The target is large ribosomal subunit protein bL21 from a Peregrinibacteria bacterium.

Target sequence: MIEFAGLKFKEFIMYAIIEDGAHQYKIEKGEILCLESKDIEEGKKFEIKQVLLVMDDKKTEIGAPFVSYTVELKVLRHFRGDKLRIFKKKAKKRYERVQGHRQNYTEVEVLSIKASK

Starting antibody Fv (numbered sequentially along each chain, with H: for heavy, L: for light and no prefix for target residues): VH: DVQLQESGPSLVKPSQTLSLTCSVTGDSLSLDLWSWIRKFPGNRLEYMGFVILEDFPLYNPSLKSRISITRDTSKNQYYLDLNSVTTEDTATYYCANIQYGYWGQGTLVTVSA VL: DIVLTQSPATLSVTPGNSVSLSCRASQSVGSSLHWYQQKSHESPRLLIKYASTLQSGIPSRFSGSGSGTDFTLSINSVETEDFGMYFCQQSYNFPLTFGGGTKLEIK

Predicted complex (target, then binder):
């Protein structure tokens, strides 16, 4: 994060670890990832509040079990997995391996990671 | 019910590696934050670190160069390795899932020549 | 590291009386402050999470309050089974830290 308005912001990147179903994911704003199928129309937004931790340059907050943060996501598309594939292409490399059995997935974009207050 | 049980040696010599195993049984939560915590003589508790995801450990900076926490999901176990121990590492060691308040019984490890 | 200072170090009480235990943080931890009980030869037991949320299975005579830097664990009408050590723990910033404890003992 670049410094802004006299505050000491270098590159301000917030990461979260979210829980969705039986899986956890390390995410950041702008990331595109694949989740297990959601019954939500393409282009619609939804929230995840099962946020196990958040981390930035200054602190790492740990939930018991969840921190008071909300992750907003946007549905990009739905698809069925055929084989192992890597769907990450924007920020930090991340992959989800499809274990040789066909599952329904929902590709999403992380719009924000914000305190829920 | 989730149960945690520490196992490993009760006596370790200085400069050696302290290695402990936590075995998890029962109905488990789908959480991967598996911790090690130690209690020194005099009742001081220290949070040593945890592992979450396959490759996301977080260690107390006071221990970072000496500590490793790993897991084997096929055995439902996770591990502590603490290198180069001294007598100041004598403590009762607990494995825990602190998000839900599950703790093992604790195991006393004495570091002595 | 966030330092948690508990007071008093020892608190003597006659069963049936009420007590309050203090935990002060060196910086704000919001509501990310939790309370544990540890009796001799037992593992810590979670009592209160997020300053005031009573953990399932914990008697209602236990309560917690506070936010920011000052927190209190209250025990209404202490019972003989309540004697032991009490620790606060913060989860606002890693490393997670514990207070030095308050020993609750029979007067």
């Amino acid at each position: 994060m670049i410094e802004f308005a006299g505050l000491k912001f270098k590159e301000f990147i917030m990461y979260a670890i979210i829980e969705d179903g039986a899986h956890q994911y390390k995410i950041e704003k702008g990331e595109i990832l694949c989740l297990e199928s959601k019954d939500i129309e393409e282009g619609k937004k939804f929230e995840i509040k099962q946020v196990l931790l958040v981390m930035d340059d200054k602190k790492t907050e740990i939930g018991a079990p969840f921190v008071s943060y909300t992750v907003e996501l946007k549905v990009l598309r739905h698809f069925r997995g055929d084989k192992l594939r890597i769907f990450k292409k924007k920020a930090k490399k991340r992959y989800e391996r499809v274990q040789g059995h066909r599952q329904n997935y929902t590709e999403v974009e992380v719009l924000s990671i914000k305190a829920s207050k | 019910d989730v149960q945690l049980q520490e196992s490993g040696p009760s006596l370790v010599k200085p400069s050696q590696t302290l290695s402990l195993t936590c075995s998890v049984t029962g109905d488990s939560l789908s959480l991967d934050l598996w911790s090690w915590i130690r209690k020194f003589p005099g009742n001081r508790l220290e949070y040593m670190g945890f592992v979450i995801l396959e490759d996301f450990p977080l260690y107390n900076p006071s221990l970072k160069s000496r500590i490793s926490i790993t897991r084997d999901t096929s055995k439902n176990q996770y591990y502590l390795d603490l290198n180069s121990v001294t007598t100041e590492d004598t403590a009762t060691y607990y494995c825990a899932n602190i998000q839900y308040g599950y703790w093992g019984q604790g195991t006393l490890v004495t570091v002595s020549a | 590291d966030i330092v948690l200072t508990q007071s008093p170090a020892t608190l003597s009480v006659t069963p049936g009386n009420s007590v309050s235990l203090s935990c002060r943080a060196s910086q704000s931890v919001g509501s990310s402050l939790h309370w544990y009980q540890q009796k001799s030869h037992e593992s810590p037991r979670l009592l209160i999470k997020y300053a005031s949320t009573l953990q399932s299975g914990i008697p209602s005579r236990f309560s917690g309050s506070g936010s920011g830097t000052d927190f209190t664990l209250s025990i209404n009408s202490v019972e003989t089974e309540d004697f032991g050590m009490y620790f606060c723990q913060q989860s606002y910033n890693f490393p997670l830290t514990f207070g030095g404890g308050t020993k609750l003992e029979i007067k």

Every structure and binding change described here is a computational prediction, not a measurement.

## Trial 1: Tyrosine in CDR-H2

Does H:L53Y make the antibody less effective at binding? Yes, it is predicted to be less effective. H:Leu53 rests against Ile17 and Gln24, whereas the bulkier tyrosine leaves both for Lys26. Across the interface, L:Tyr92 loses its hydrogen bond to Lys59. Giving up the nonpolar contact with Ile17 may be part of the cost in this setting. The starting design remains the parent, the best design so far and the base for the next trial.

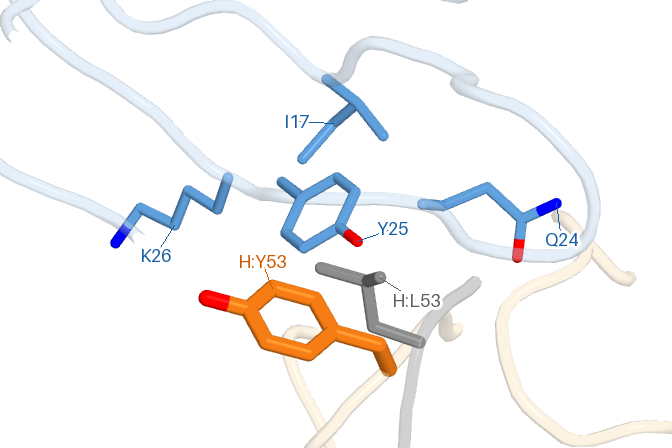
H:L53Y near Ile17, Gln24 and Lys26, with the old side chain in gray, the new one in orange and target residues in blue. Dashes in these pictures mark polar contacts in a single prediction; a bond that most other predictions lack is treated as absent in the text.

## Trial 2: A proline and a glutamate

Do H:S30T, H:L33P, H:F56I and L:S91E weaken the interaction? Yes, the predicted interaction is much weaker. The variant cannot be placed reliably on the target, so only the old contacts offer clues. H:Phe56 covers Ile17, Lys26 and Met55, L:Ser91 hydrogen-bonds to the Ile62 backbone, and the other two residues only graze the target. A charge beside hydrophobic Ile62 or a proline constraining CDR-H1 could each be disruptive.

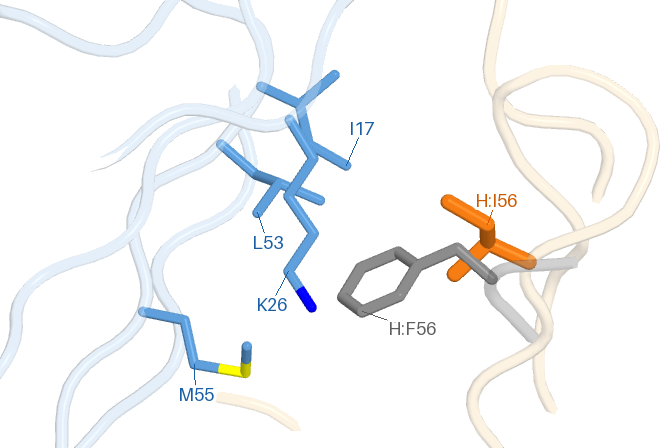
H:F56I near Ile17, Lys26 and Met55, with the variant laid onto the parent's pose.

## Trial 3: Across the heavy-chain loops

Is the combination of H:L31M, H:F50L, H:L53Y and H:Y100K an upgrade over the parent? No, it is a predicted downgrade. H:Met31 reaches Glu19 and Ala22, and the H:Tyr53 backbone bonds to Gln24. But leucine largely gives up the hold of H:Phe50 on Leu53 and Ile62, and lysine abandons the contact of H:Tyr100 with Pro65. The lost aromatic packing plausibly outweighs the gains.

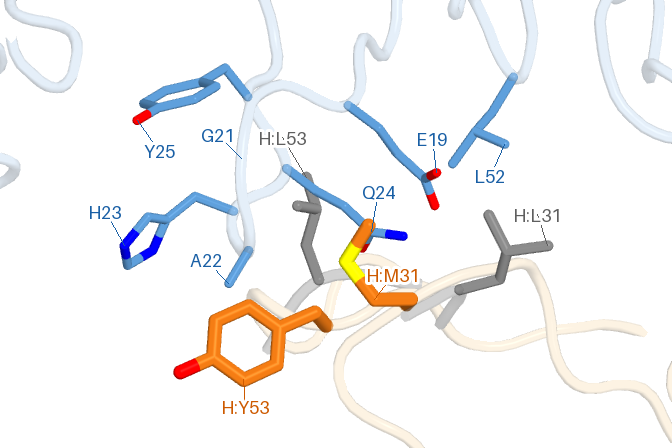
H:L31M and H:L53Y beside Glu19, Ala22 and Gln24.

## Trial 4: A ring, an amide and an acid

What is the expected outcome of H:L53Y, H:Q99N and L:N93D? Probably greatly diminished binding. H:Tyr53 keeps Gln24 but lacks the leucine's contact with Ile17. H:Asn99 stays on Pro65, trading contact with Ala64 for a hydrogen bond to the Gly63 backbone. L:Asp93 meets Lys59 and Thr60 just as asparagine does. These modest shifts do not explain so large a drop.

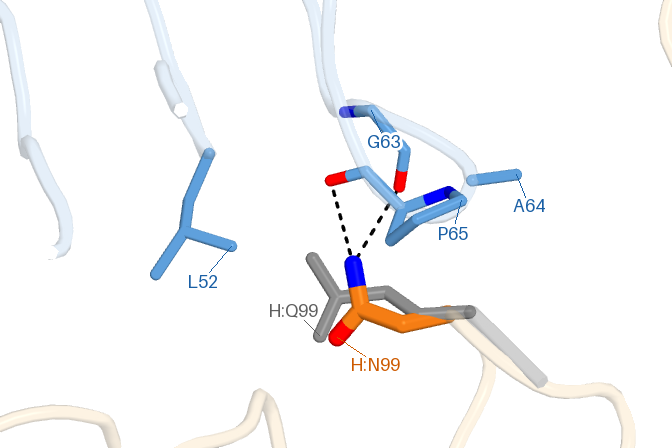
H:Q99N with Leu52, Gly63, Ala64 and Pro65.

## Trial 5: Conservative swaps in both chains

Suppose someone swaps in H:L58M, H:Q99N, L:S91T and L:L96M. Would that be an upgrade? No, it is a large computed downgrade. H:Met58 adds Met55 to its Thr60 contact, while L:Thr91 and L:Met96 preserve the interactions with Ile62. H:Asn99 leaves Ala64 and bonds to the backbone of Gly63 instead of Pro65. Threonine's extra methyl group might crowd Ile62, but the contacts reveal no clear cause.

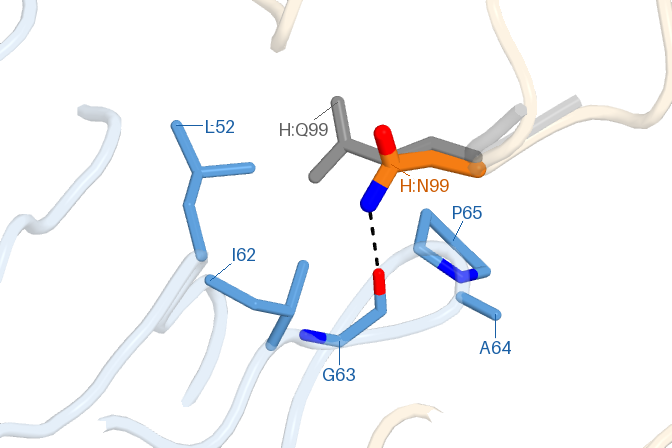
H:Q99N beside Leu52 and the stretch from Ile62 to Pro65.

## Trial 6: Reshaping hydrophobic side chains

Do H:L33I, H:F56Y and L:L96F render the binder less effective? Yes, modelled binding declines. H:Ile33 gains a hold on Leu53 and Ile62, and L:Phe96 stays against Ile62, but H:Phe50 loses that residue, as though the neighbours compete for room. H:Tyr56 keeps Met55 while letting go of Ile17 and Lys26, suggesting that a hydroxyl suits this spot poorly. The bond from L:Tyr92 to Lys59 also disappears.

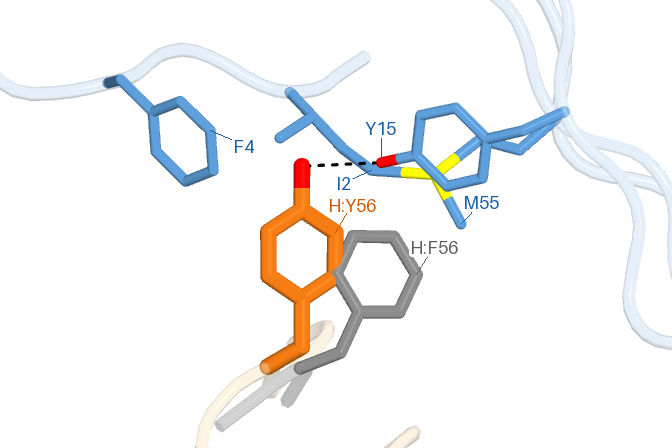
H:F56Y near Phe4, Tyr15 and Met55, with the parent laid onto the new pose.

## Trial 7: Glycine in CDR-H1, with company

Do H:D32G, H:L53Y and L:N93D weaken the interaction? No, it is predicted to tighten, and all three substitutions carry forward. Where H:Asp32 leans on Gln24, glycine bonds through its backbone to Glu19. H:Tyr53 now lies against His23 and makes a backbone hydrogen bond to Gln24, which H:Ile52 also reaches. L:Asp93 keeps the same partners, though some contacts from other residues to Met55, Lys59 and Thr60 are lost.

Removing an acid near Glu19 may relieve repulsion and let the loops settle around the tyrosine. The glycine is never tested alone, however, so the credit belongs to the set.

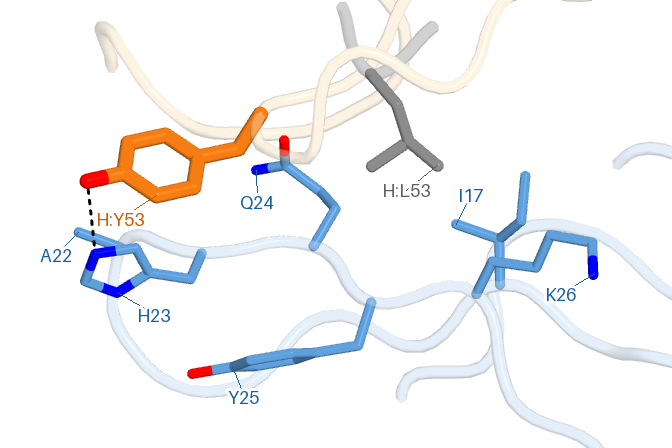
H:L53Y among Ile17, His23, Gln24 and Tyr25.

## Trial 8: A shorter amide in CDR-H3

Is H:Q99N an upgrade over the new parent? Yes, it is a predicted upgrade, and it is kept. Asparagine preserves the hydrogen bonds that glutamine makes in this parent to the backbones of Leu52, Gly63 and Pro65. It withdraws from Ile62, while H:Leu33 gains contact with both Ile62 and Leu53. The shorter amide seems to do the same polar job while leaving room for a hydrophobic neighbour. Trials 4 and 5 contain the same substitution, a reminder that a group's result says little about each member.

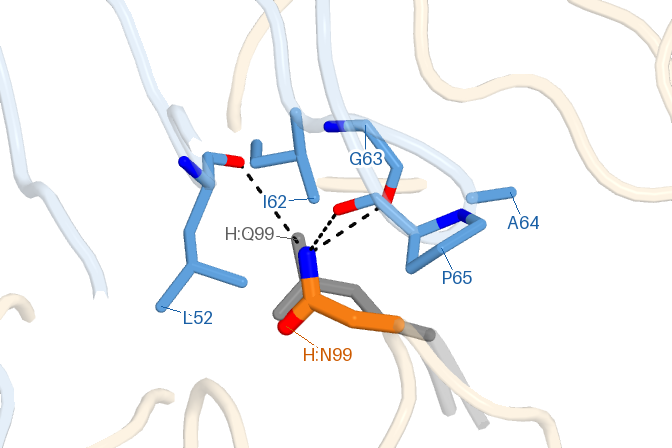
H:Q99N surrounded by Leu52, Ile62, Gly63 and Pro65.

## Trial 9: Arginine in CDR-H3

What should we expect from H:Y100R? Probably much poorer binding. H:Tyr100 does two jobs, hydrogen-bonding to Glu19 and lying against Pro65. Arginine forms a salt bridge with Glu19 but leaves the proline. H:Leu33 and H:Phe50 also lose Ile17, and H:Leu33 loses Leu53. The charge pair and some new CDR-H1 contacts apparently cannot repay that lost nonpolar packing.

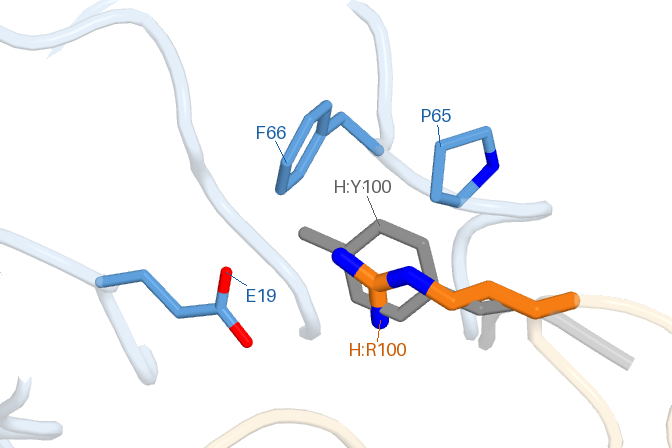
H:Y100R with Glu19, Pro65 and Phe66.

## Trial 10: Glutamine at the same position

Suppose H:Y100Q goes in instead. Would that help binding? No, the prediction is a steep downgrade. Glutamine makes no bond to Glu19 and only brushes Pro65, so it does neither of the tyrosine's jobs. Farther away, H:Glu54 loses its bond to the Lys26 backbone and L:Phe94 loses Ile62. Aromatic rings sit well against proline, and a small amide is probably a poor substitute.

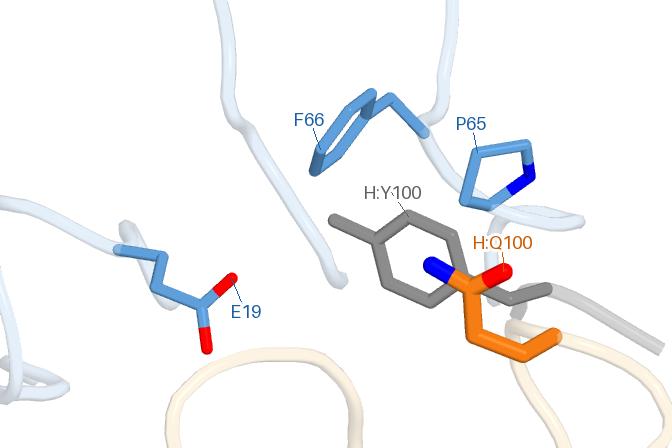
H:Y100Q with Glu19, Pro65 and Phe66.

## Trial 11: Tyrosines along CDR-H2

Do H:I52Y, H:F56Y, H:L58Y and L:Y92K make the binder less effective? Yes, far less effective in the prediction. H:Tyr52 keeps Ile17 but exchanges Gln24 and Tyr25 for Lys26. H:Tyr56 loses Tyr15 and Ile17, and H:Glu54 detaches from Tyr25 and Lys26. H:Tyr58 does reach Met55, and L:Lys92 swaps contact with Lys59 for a salt bridge to Glu61. The added bulk likely spoils the close fit of CDR-H2 along the target strand.

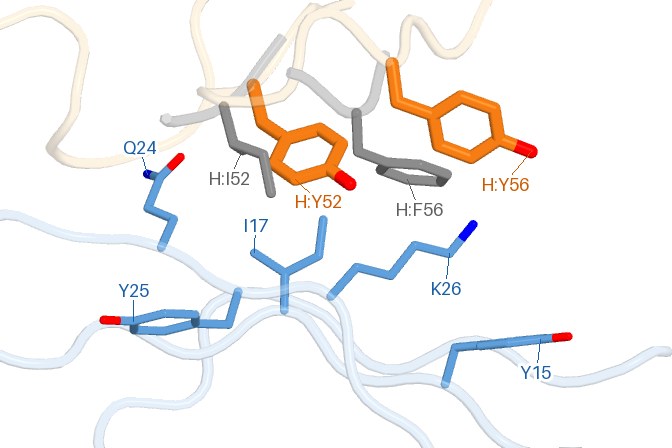
H:I52Y and H:F56Y near Tyr15, Ile17, Gln24, Tyr25 and Lys26.

## Trial 12: CDR-H1 and a light-chain serine

Do H:L31N, H:L33F and L:S91V weaken the interaction? Yes, the computed interaction weakens sharply. H:Asn31 gains a hydrogen bond to Glu19, but H:Gly32 loses its own. H:Phe33 touches the same hydrophobic residues as leucine, while H:Phe50 shifts from Ile17 to Ile62. L:Val91 keeps the backbone pairing with Ile62 but loses serine's side-chain bond and packing there. The missing hydroxyl is one plausible cost among several.

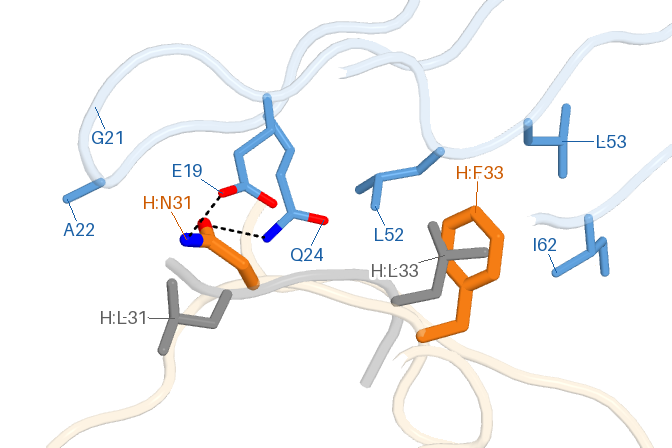
H:L33F and H:L31N near Glu19, Leu52, Leu53 and Ile62.

## Trial 13: Smaller polar residues and a longer amide

Is the set H:L29T, H:Y53T, H:N99Q and L:F94N an upgrade over the parent? No, it is a modelled downgrade. Neither residue at H:29 engages the target. H:Thr53 gives up His23 and the bond to Gln24, while L:Asn94 keeps its backbone pairing with Thr60 but loses Ile62. H:Gln99 returns to Ile62 as H:Leu33 loses Leu53 and Ile62. That reverses the rearrangement of trial 8 and supports the idea that these binder side chains compete for space.

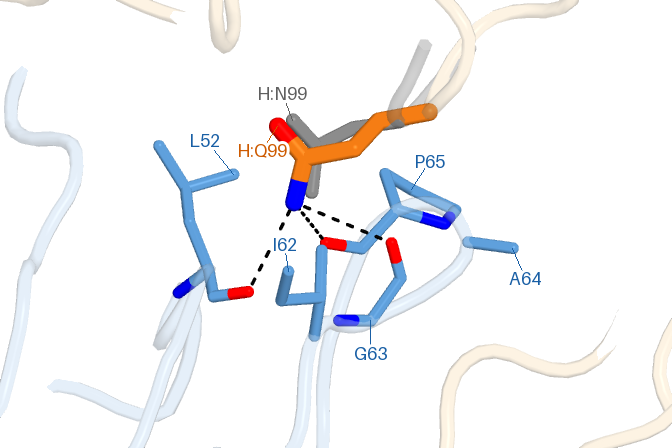
H:N99Q beside Leu52, Ile62, Gly63 and Pro65.

## Trial 14: Hydroxyls in CDR-H1 and CDR-L3

What is the expected outcome of H:G32T, L:D93S and L:F94Y? Probably a large loss of binding. H:Thr32 lacks glycine's backbone bond to Glu19, and neighbouring H:Leu33 slips off Ile17 and Leu52. L:Ser93 only skims Lys59 and Thr60, and L:Tyr94 still touches Thr60 but no longer pairs with its backbone. Both chains lose hydrogen bonds, so the cost may be shared.

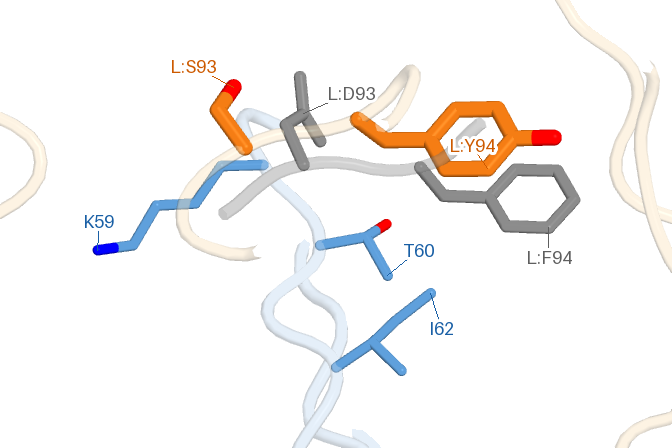
L:F94Y and L:D93S alongside Lys59, Thr60 and Ile62.

## Trial 15: Arginine in another setting

Suppose someone combines H:L31F, H:W34S, H:L58M and H:Y100R. Would that be an upgrade? Yes, a predicted upgrade, and this variant becomes the parent. H:Arg100 now forms the Glu19 salt bridge while keeping contact with Pro65, which it fails to do in trial 9. H:Met58 settles on Thr60, which leucine only grazes. H:Phe31 remains peripheral, and H:Ser34 loses tryptophan's faint contact with Gln24. H:Gly32 gives up its Glu19 bond, and L:Phe94 leaves Ile62.

Since arginine alone is strongly unfavorable, its companions evidently matter, perhaps by repositioning the loops. Which of them matters most is unresolved.

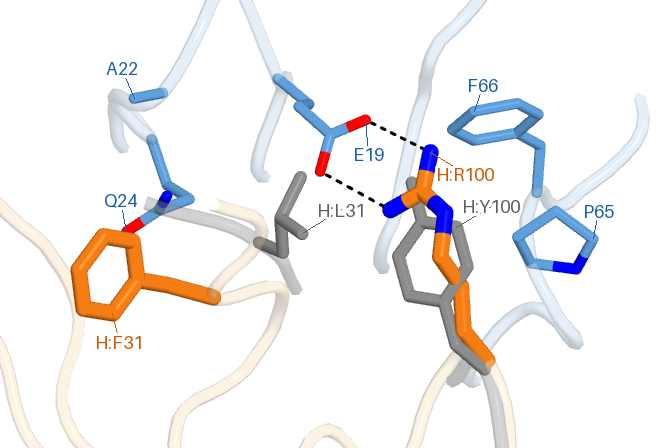
H:Y100R and H:L31F near Glu19, Ala22, Gln24 and Pro65.

## Trial 16: Isoleucine in CDR-H2

Does H:F50I render the binder less effective? Yes, predicted binding falls a long way. H:Phe50 spans Ile17 and Leu53, whereas isoleucine scarcely reaches Leu53. H:Leu33 also loses Ile17 and Ile62, and H:Ile52 loses Gln24. New hydrogen bonds from CDR-H1 to Ala22 and Gln24 do not compensate. Hydrophobicity alone seems insufficient here without the ring's reach and shape.

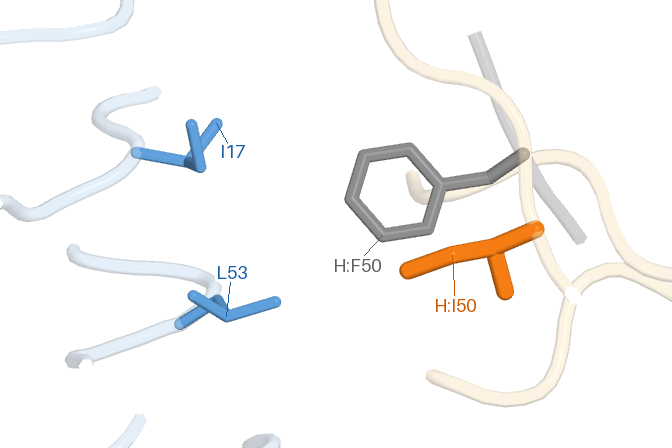
H:F50I facing Ile17 and Leu53.

## Trial 17: A hydroxyl in CDR-L2

Does L:Y50F weaken the interaction? No, the predicted interaction is essentially unaffected. Phenylalanine keeps the ring against Ala64 but cannot make tyrosine's hydrogen bonds to the Ala64 and Phe66 backbones. Those bonds may be worth little more than the bonds to water they replace. With nothing gained, the parent keeps its tyrosine.

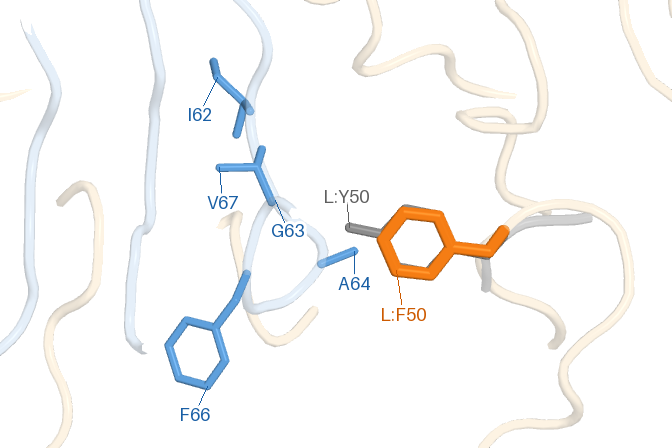
L:Y50F beside Gly63, Ala64 and Phe66.

## Trial 18: Redistributing heavy-chain bulk

Is the combination of H:G32R, H:L33F, H:F50L and H:N99Y an upgrade over the parent? No, it is a large predicted downgrade. H:Arg32 gains a salt bridge with Glu19, but H:Phe33 and H:Leu50 both lose Ile17 and Leu53. H:Tyr99 retains only its contact with Pro65, forfeiting asparagine's bonds to the target backbone. H:Ile52 and H:Tyr53 also lose contacts between His23 and Tyr25. Once again, a new charge pair seems unable to offset a disrupted fit.

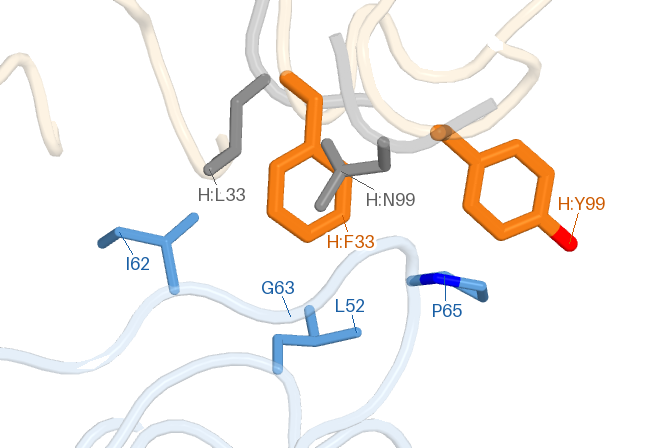
H:L33F and H:N99Y near Leu52, Ile62, Gly63 and Pro65, with the parent laid onto the new pose.

## What this target wants

The best design is the one from trial 15, with far better predicted binding than the start. It carries H:L31F, H:D32G, H:W34S, H:L53Y, H:L58M, H:Q99N, H:Y100R and L:N93D.

Its sequence: VH: DVQLQESGPSLVKPSQTLSLTCSVTGDSLSFGLSSWIRKFPGNRLEYMGFVIYEDFPMYNPSLKSRISITRDTSKNQYYLDLNSVTTEDTATYYCANINRGYWGQGTLVTVSA VL: DIVLTQSPATLSVTPGNSVSLSCRASQSVGSSLHWYQQKSHESPRLLIKYASTLQSGIPSRFSGSGSGTDFTLSINSVETEDFGMYFCQQSYDFPLTFGGGTKLEIK

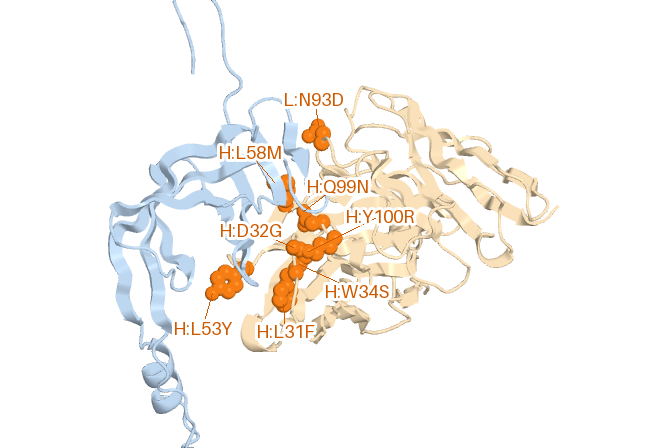
The whole final complex, with the target in pale blue, the binder in pale orange and side chains that differ from the start as orange spheres.

The predictions favor a closely fitted hydrophobic centre, with H:Leu33 and the ring of H:Phe50 covering the patch formed by Ile17, Leu52, Leu53 and Ile62. Beside it, they favor a short amide at H:99 that bonds to the backbones of Leu52, Gly63 and Pro65. H:100 does best when it engages both Glu19 and Pro65, as tyrosine can and as arginine does only with accompanying substitutions.

H:Ile52, H:Tyr53, H:Glu54 and H:Phe56 follow the strand from His23 to Lys26, although tyrosine at H:53 appears in improved designs only alongside glycine at H:32. The light chain holds the strand from Lys59 to Ile62 through backbone pairing at L:Ser91 and L:Phe94, supported by L:Asp93 and L:Leu96. Evidence for these side chains comes mostly from grouped substitutions, so it is less certain. The hydroxyl of L:Tyr50 appears dispensable.

The predictions argue against replacing the H:Phe50 ring with a smaller aliphatic side chain, losing Pro65 contact at H:100, crowding CDR-H2 with more tyrosines, or disturbing the CDR-L3 hydrogen bonds. They favor a new salt bridge only when the surrounding packing survives.